Scientist: The target is a DUF1642 domain-containing protein from Faecalibacillus intestinalis, or possibly one domain of it. Its site combines a helical stretch bearing aromatic side chains with a loop of hydrophobic and charged residues.

The target sequence is: MKNFEAYEEKIKELNYNFAIKNDECVRCINICERCEFISNPFGSCPQNKTKWLYKEYIEPKPKVKIPLATKYFLESLNDKYEWIAKDEDGAVWCYKFKPEKYTQDNNKRWTVYGRGNIAGFRDVFKKEIFDFLSWEDEEPTNIKELLENCEVIEDE

The starting minibinder, 72 residues long, is: MDVSNPEDMKEFFRLLTKKAYGKPVSPEEKEEVADFLARLVRKDGDKAKRVFKAMVDADSEEELAKALEKIL

The predicted pose of the binder on its target:
């Protein structure tokens, strides 16, 4: 499926006057900051638009819904912590380097050289603030990517 | 405990520090710490972030206690 097919209704709604910002098809208002069609030094906006229309559609990542406490916690981490993951026993750890699953014994966990975790703090949070993490995840969660693609669950 | 009350905040910090470093706290104290933290997040996000940063950055119980005292 090409982008012109996937976005057909939206493009028509915008009377073909559209831009792509942050993976979202929006009305072009000639403010080109962060527009995908302006970033290439070798193409004009119409040329880049045409190239984009005929690219394969890549479904955008769904936003991850996280509690406000989770967002504030992740925003407060020292920059050296880039990864977060949940072990089978429910413990959540932060890591400097991308961890890998260790399943060779009864203690199934994520592991990495030079662990930078905060072992005790899970007991001071309500359990649900990390419910978006699971041992069933194939990959650990990159903290920066999560914060760029998250949606805060509204507080009552 | 009340997030607007400095004495309650001080008691929360004391309990948080004990819990973070594996010292015994009663079941009632565990629940109170979790509830206070949830209320702090809702009522004063900037202070909540400073608390979280202190928890992450501290390398010892003493260092955490000092960092939290600066937040009061």
């Amino acid at each position: 499926m090409k982008n012109f097919e996937a976005y057909e209704e939206k493009i028509k709604e915008l009377n073909y006057n559209f831009a792509i910002k942050n993976d979202e098809c929006v009305r072009c208002i000639n403010i080109c900051e962060r527009c995908e069609f302006i970033s290439n030094p070798f193409g004009s906006c119409p040329q880049n638009k045409t190239k984009w229309l005929y690219k394969e559609y890549i479904e955008p990542k769904p936003k991850v819904k996280i509690p406000l406490a989770t967002k504030y916690f992740l925003e407060s981490l020292n920059d050296k912590y880039e990864w977060i993951a949940k072990d089978e026993d429910g413990a959540v750890w932060c890591y400097k380097f991308k961890p890998e699953k260790y399943t060779q014994d009864n203690n199934k966990r994520w592991t990495v050289y030079g662990r930078g975790n905060i072992a005790g703090f899970r007991d001071v949070f309500k359990k649900e603030i990390f419910d978006f993490l699971s041992w069933e995840d194939e990959e650990p969660t990159n903290i920066k990517e999560l914060l760029e693609n998250c949606e805060v669950i509204e507080d009552e | 405990m009340d997030v607007s009350n400095p004495e309650d905040m001080k008691e929360f910090f004391r309990l948080l520090t004990k819990k973070a470093y594996g010292k015994p706290v009663s079941p009632e104290e565990k629940e109170e710490v979790a509830d206070f933290l949830a209320r702090l997040v809702r009522k004063d996000g900037d202070k909540a972030k400073r608390v979280f940063k202190a928890m992450v950055d501290a390398d010892s119980e003493e260092e955490l206690a000092k960092a939290l005292e600066k937040i009061l």

Colleague: Every structure and binding outcome here is predicted rather than measured. Each mutant is built on the best binder so far, the parent, and compared with it.

Scientist: Take Ala34Val + Phe52Leu. In binder helix 2, Ala34 grazes target Val124, while Phe52 in helix 3 rests against target Tyr72, Phe73 and Phe125. True or false: the pair makes a weaker predicted binder.

Colleague: True, much weaker. No reliable pose emerges, so new contacts are unknown. Leucine may underfill that aromatic cluster, but either swap could be responsible.

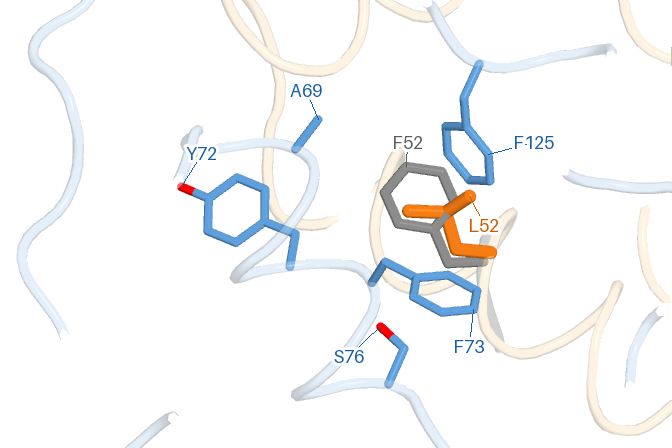
Phe52Leu is overlaid on the parent's pose, with the old side chain gray, the new one orange, and target residues, including Tyr72, Phe73 and Phe125, blue. Here and below, any dashes link polar atoms that lie close in one sampled model; a bond that most other predictions lack is treated as absent in the text.

Scientist: Gly45Asp changes a helix 3 residue that brushes target Tyr72. True or false: it would favor binding in the predictions.

Colleague: False; it would disfavor binding, and the binder's placement becomes uncertain. Perhaps there is little room for a side chain beside that ring.

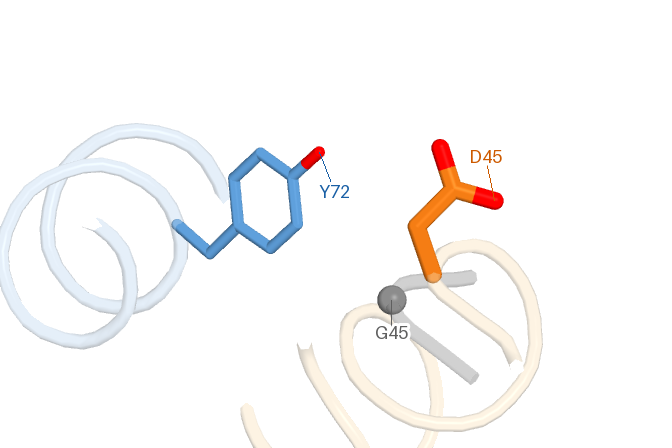
Gly45Asp is shown with target Tyr72.

Scientist: Asp57Ile replaces a helix 3 residue with no consistent target contact. Is predicted binding diminished?

Colleague: Yes, diminished. There is no dependable pose, and the parent's contacts don't explain the loss.

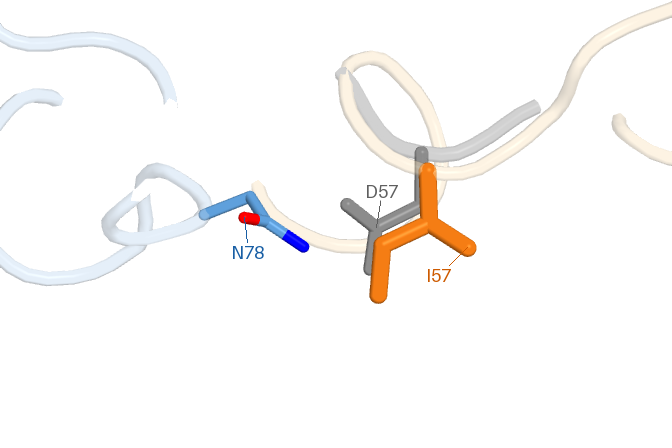
Asp57Ile appears with target Asn78.

Scientist: In Ala38Trp + Phe52Trp, the helix 2 alanine lightly touches target Lys126, and the phenylalanine meets the target's aromatic cluster. True or false: modelled binding weakens.

Colleague: True, it weakens, with no clear arrangement of the complex. Two bulky tryptophans may crowd the interface, though their effects can't be separated.

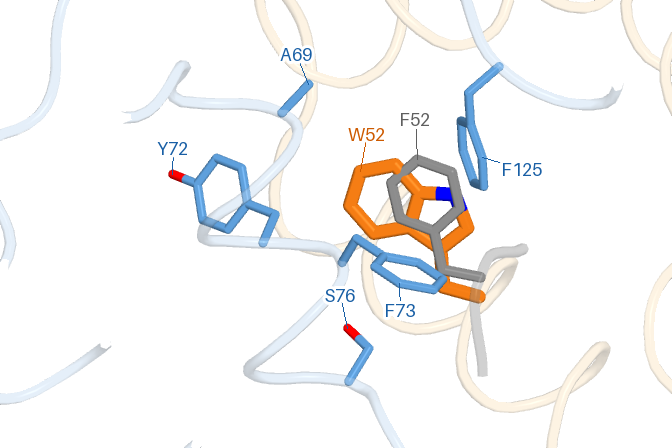
Phe52Trp is drawn with target residues including Tyr72, Phe73 and Phe125.

Scientist: Glu31Lys + Leu37Glu alters helix 2, where Glu31 has no steady target partner and Leu37 leans on target Phe125. True or false: this is expected to favor binding.

Colleague: False; it is expected to disfavor binding strongly. The pose is unresolved, but a charge against a phenylalanine could be costly, since it would shed water without gaining a partner. Glu31Lys may contribute too.

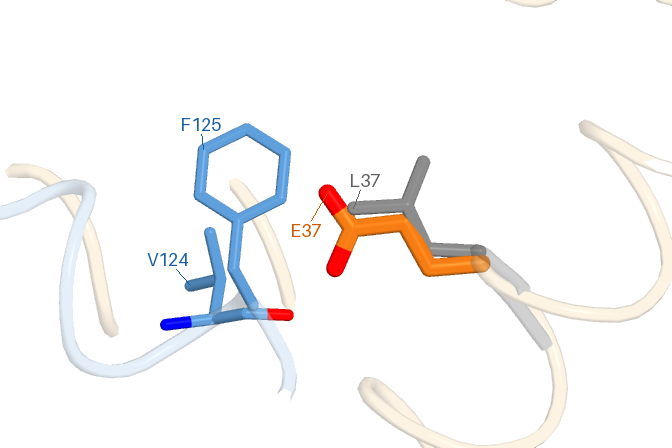
Leu37Glu is laid onto the parent's pose with target Val124 and Phe125.

Scientist: Leu37Gly + Arg42Leu replaces that same leucine and a helix 2 arginine lying against target Asp155. Is computed binding diminished?

Colleague: Yes, greatly, and the binder can't be placed reliably. Glycine removes the side chain covering target Phe125 and tends to loosen helices, which may matter alongside losing the arginine.

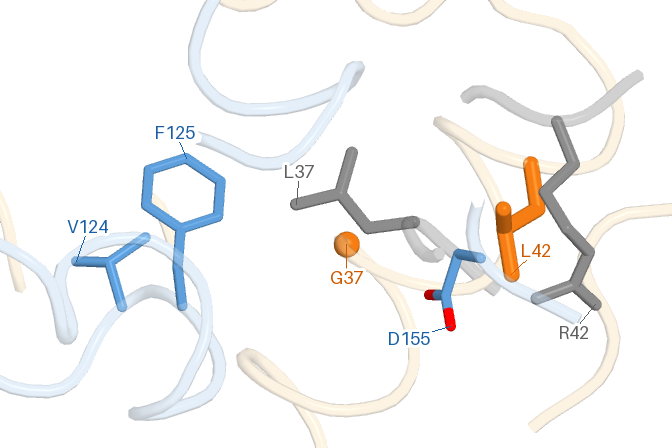
Leu37Gly + Arg42Leu is shown with target Val124, Phe125 and Asp155.

Scientist: Consider Val56Leu + Asp57Leu in helix 3. Val56 nestles against target Phe73, Leu77, Tyr81 and Ile118, while binder Asp57 has no regular partner. True or false: the predicted binder is weaker.

Colleague: True, it becomes weaker, without a trustworthy pose. Leucine might fit the valine's niche poorly, but replacing Asp57 also hurts in the isoleucine mutant, so position 56 needn't be the cause.

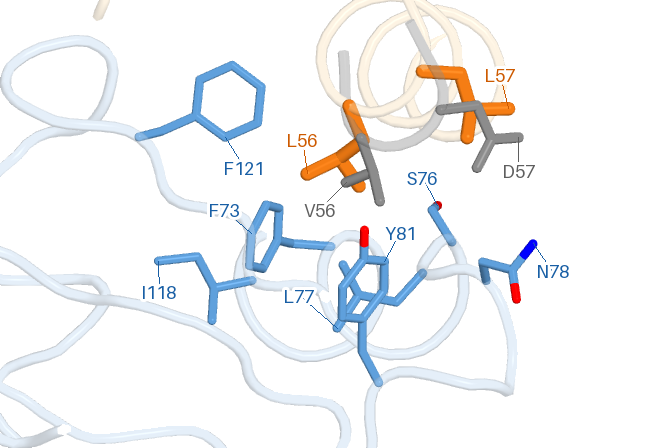
Val56Leu + Asp57Leu appears with target residues including Phe73, Leu77, Tyr81 and Ile118.

Scientist: Arg42Met + Met55Arg changes the arginine beside target Asp155 and a helix 3 methionine touching target Phe121 and Val124. True or false: relative to the parent, this would favor modelled binding.

Colleague: False; it would heavily disfavor it. New contacts are uncertain. Arginine's charge probably suits that hydrophobic patch badly, although neither swap is tested alone.

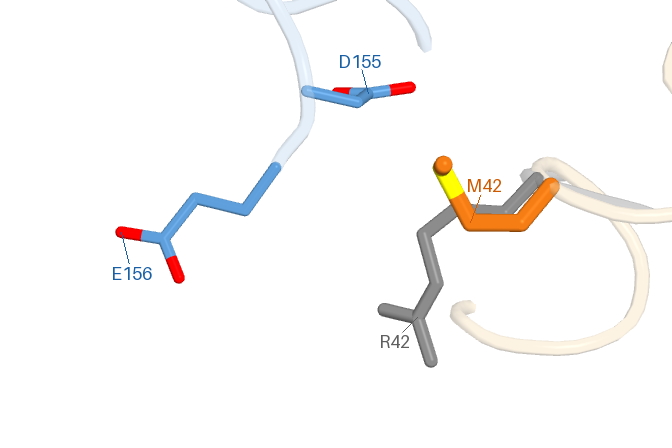
Arg42Met is superimposed on the parent's pose with target Asp155 and Glu156.

Scientist: Ala20Met lengthens a helix 1 residue that makes no lasting target contact. Is predicted binding diminished?

Colleague: No; it is greatly enhanced, and this mutant becomes the parent. Met20 reaches target Phe121 and Val124, so its flexible, nonpolar chain probably covers surface that alanine can't reach. The gain comes despite binder Arg42 losing contact with target Asp155, and binder Val56 with target Ile118.

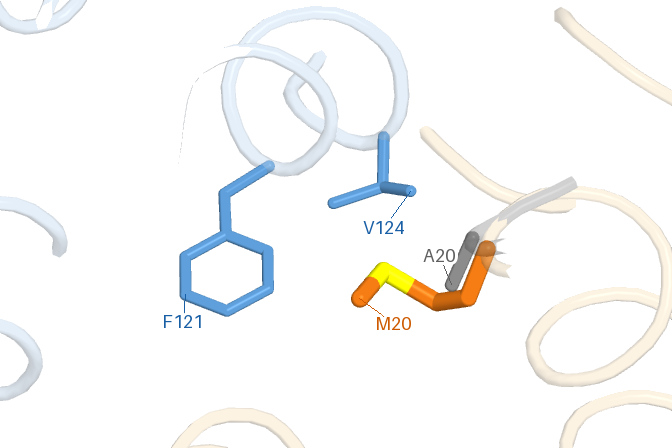
Ala20Met is shown with target Phe121 and Val124.

Scientist: Now Ala34Ser + Met55Phe. In this parent, Ala34 sits against target Lys126, and Met55 only skims target Phe121 and Val124. True or false: computed binding weakens.

Colleague: True, by a lot. Ser34 still meets target Lys126, and Phe55 presses on target Val124, so the contacts don't explain the drop. A rigid ring might fit less well than methionine, or serine might destabilize the helix.

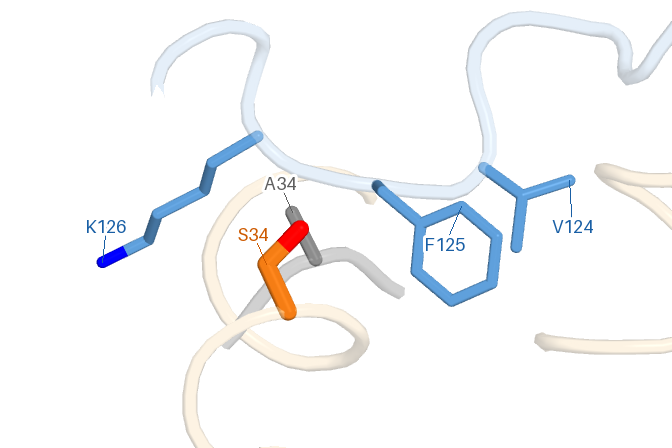
Ala34Ser is drawn with target Val124, Phe125 and Lys126.

Scientist: With Val41Met + Phe52Gln, the helix 2 valine contacts target Leu68, Ala69 and Tyr72, and the phenylalanine occupies the aromatic cluster. True or false: the predictions would favor this pair.

Colleague: False; predicted binding falls sharply, leaving no convincing pose. Polar glutamine seems a poor substitute among those rings. Leucine, tryptophan and glutamine at 52 all accompany losses, suggesting phenylalanine fits particularly well, but each comes with a second swap.

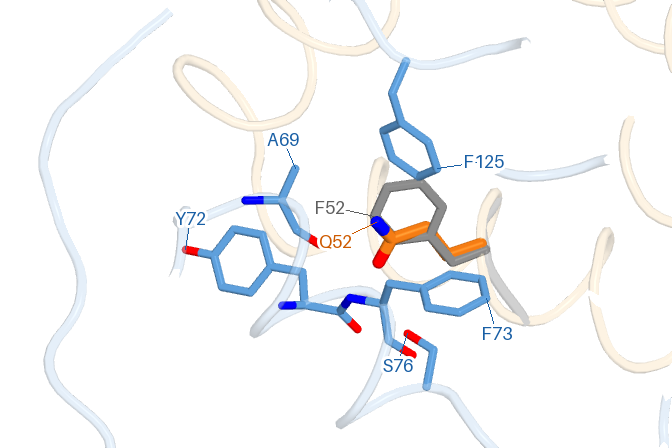
Phe52Gln is overlaid on the parent's pose with target residues including Tyr72, Phe73 and Phe125.

Scientist: Gly45Trp returns to the glycine grazing target Tyr72. Is modelled binding diminished?

Colleague: Yes, severely, and the docking is uncertain. Since both aspartate and tryptophan hurt, the likely issue is space, or a backbone shape that glycine adopts more easily.

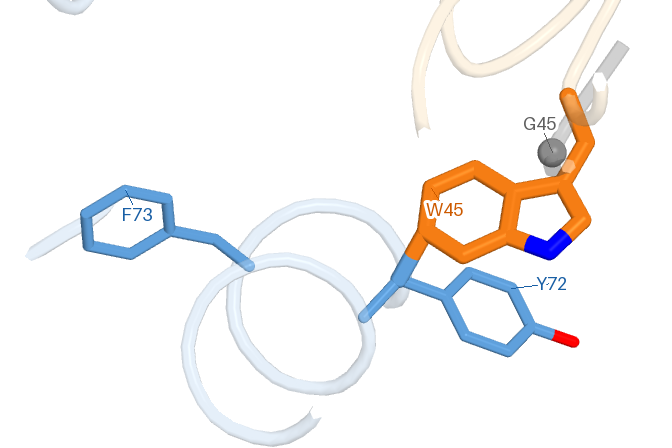
Gly45Trp appears with target Tyr72 and Phe73.

Scientist: Lys49Arg changes a helix 3 lysine lying along target Tyr72. True or false: it makes a weaker predicted binder.

Colleague: False; predicted binding barely shifts, and the parent stays. Arginine keeps the tyrosine contact, presumably because either long, positive side chain can lie along the ring.

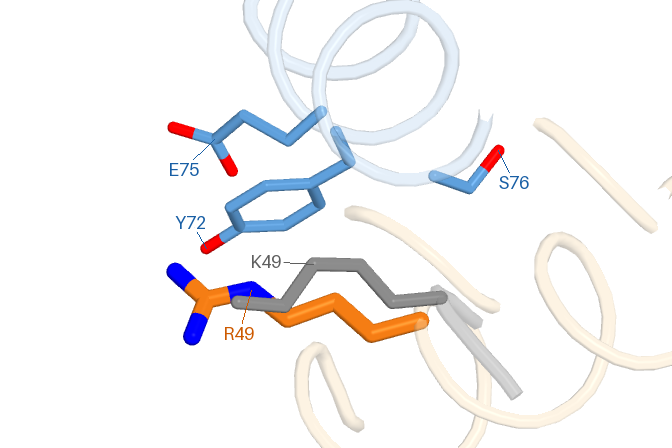
Lys49Arg is shown with target Tyr72, Glu75 and Ser76.

Scientist: For Ala34Gln + Leu37Ile, the alanine touches target Lys126 and the leucine target Phe125. True or false: relative to the parent, this would favor computed binding.

Colleague: True, and both swaps are carried forward. Gln34 hydrogen-bonds to the backbone of target Asp123 and Phe125 and rests against target Phe125 and Lys126. Ile37 contacts target Val124 as well as Phe125. The amide may secure exposed loop backbone while isoleucine extends the hydrophobic cover, but neither earns the credit alone.

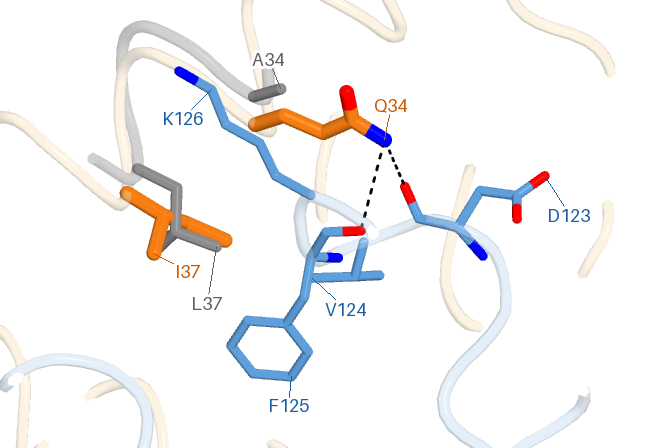
Ala34Gln + Leu37Ile is drawn with target Asp123, Val124, Phe125 and Lys126.

Scientist: Gln34Glu + Gly45Leu replaces that backbone-bonding glutamine and the glycine next to target Tyr72. Is predicted binding diminished?

Colleague: Yes, drastically, with no credible pose. Charged glutamate can't donate hydrogen bonds as an amide does, and it might repel target Asp123. However, the other Gly45 mutants suggest that leucine alone could do harm.

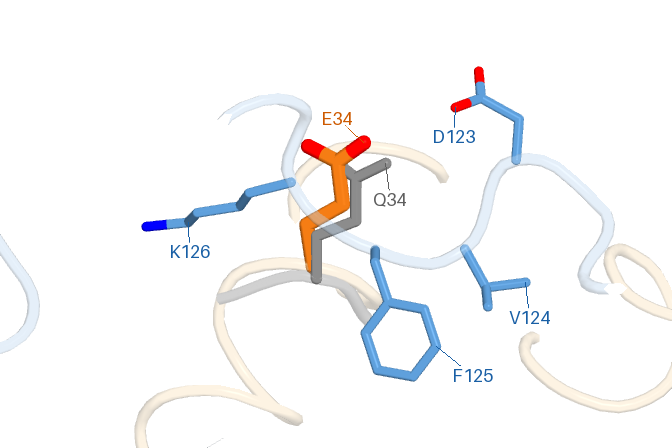
Gln34Glu appears with target Asp123, Val124, Phe125 and Lys126.

Scientist: Lys19Leu changes a helix 1 lysine resting on target Asp123. True or false: modelled binding weakens.

Colleague: False; it hardly moves, and the swap isn't kept. Leu19 only brushes target Asp123 and Val124, suggesting that the lysine's charge adds little here.

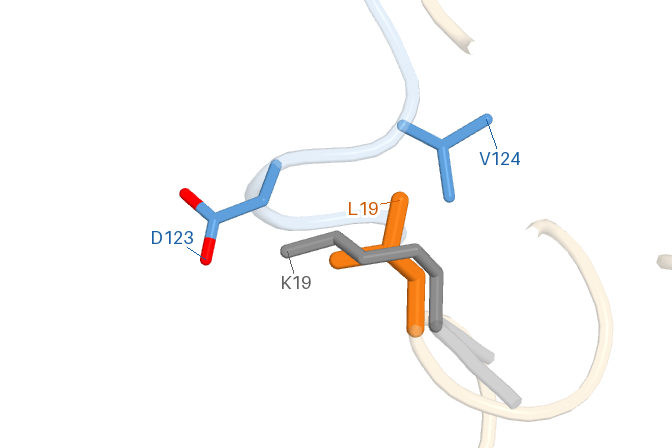
Lys19Leu is shown with target Asp123 and Val124.

Scientist: Which design comes out best overall?

Colleague: The one carrying Ala20Met + Ala34Gln + Leu37Ile. Its predicted binding is far better than the starting design's, and its interface is modelled with confidence.

Its sequence is: MDVSNPEDMKEFFRLLTKKMYGKPVSPEEKEEVQDFIARLVRKDGDKAKRVFKAMVDADSEEELAKALEKIL

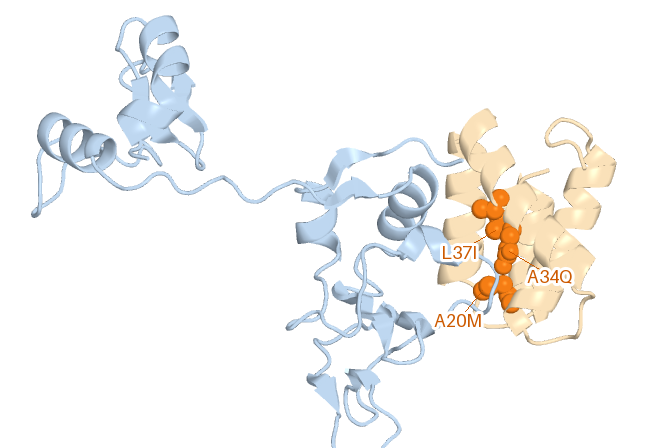
The whole final complex shows the target in pale blue and the binder in pale orange, with Met20, Gln34 and Ile37 as orange spheres.

Scientist: What does this target want from a binder?

Colleague: The predictions favor nonpolar cover over the target's Phe121, Val124 and Phe125, supplied by binder Leu16, Met20, Ile37 and Met55. The long, flexible side chain at 20 is the clearest single gain. Beside that patch, they favor an amide at binder position 34 that bonds to the loop backbone, though its benefit is seen only together with Ile37. Binder Lys30 and Asp35 form modelled salt bridges to target Asp123 and Lys126, respectively, but no swap tests them.

Along the target's helical stretch, the predictions favor keeping compact valines at binder positions 41 and 56, Phe52 in the aromatic cluster, and lysine or arginine at 49. They disfavor replacing binder Gly45 or making Asp57 hydrophobic. More tentatively, because the evidence comes from paired swaps, they argue against charges at 34, 37 or 55, glycine at 37, bulky rings at 38 or 55, and giving up Phe52.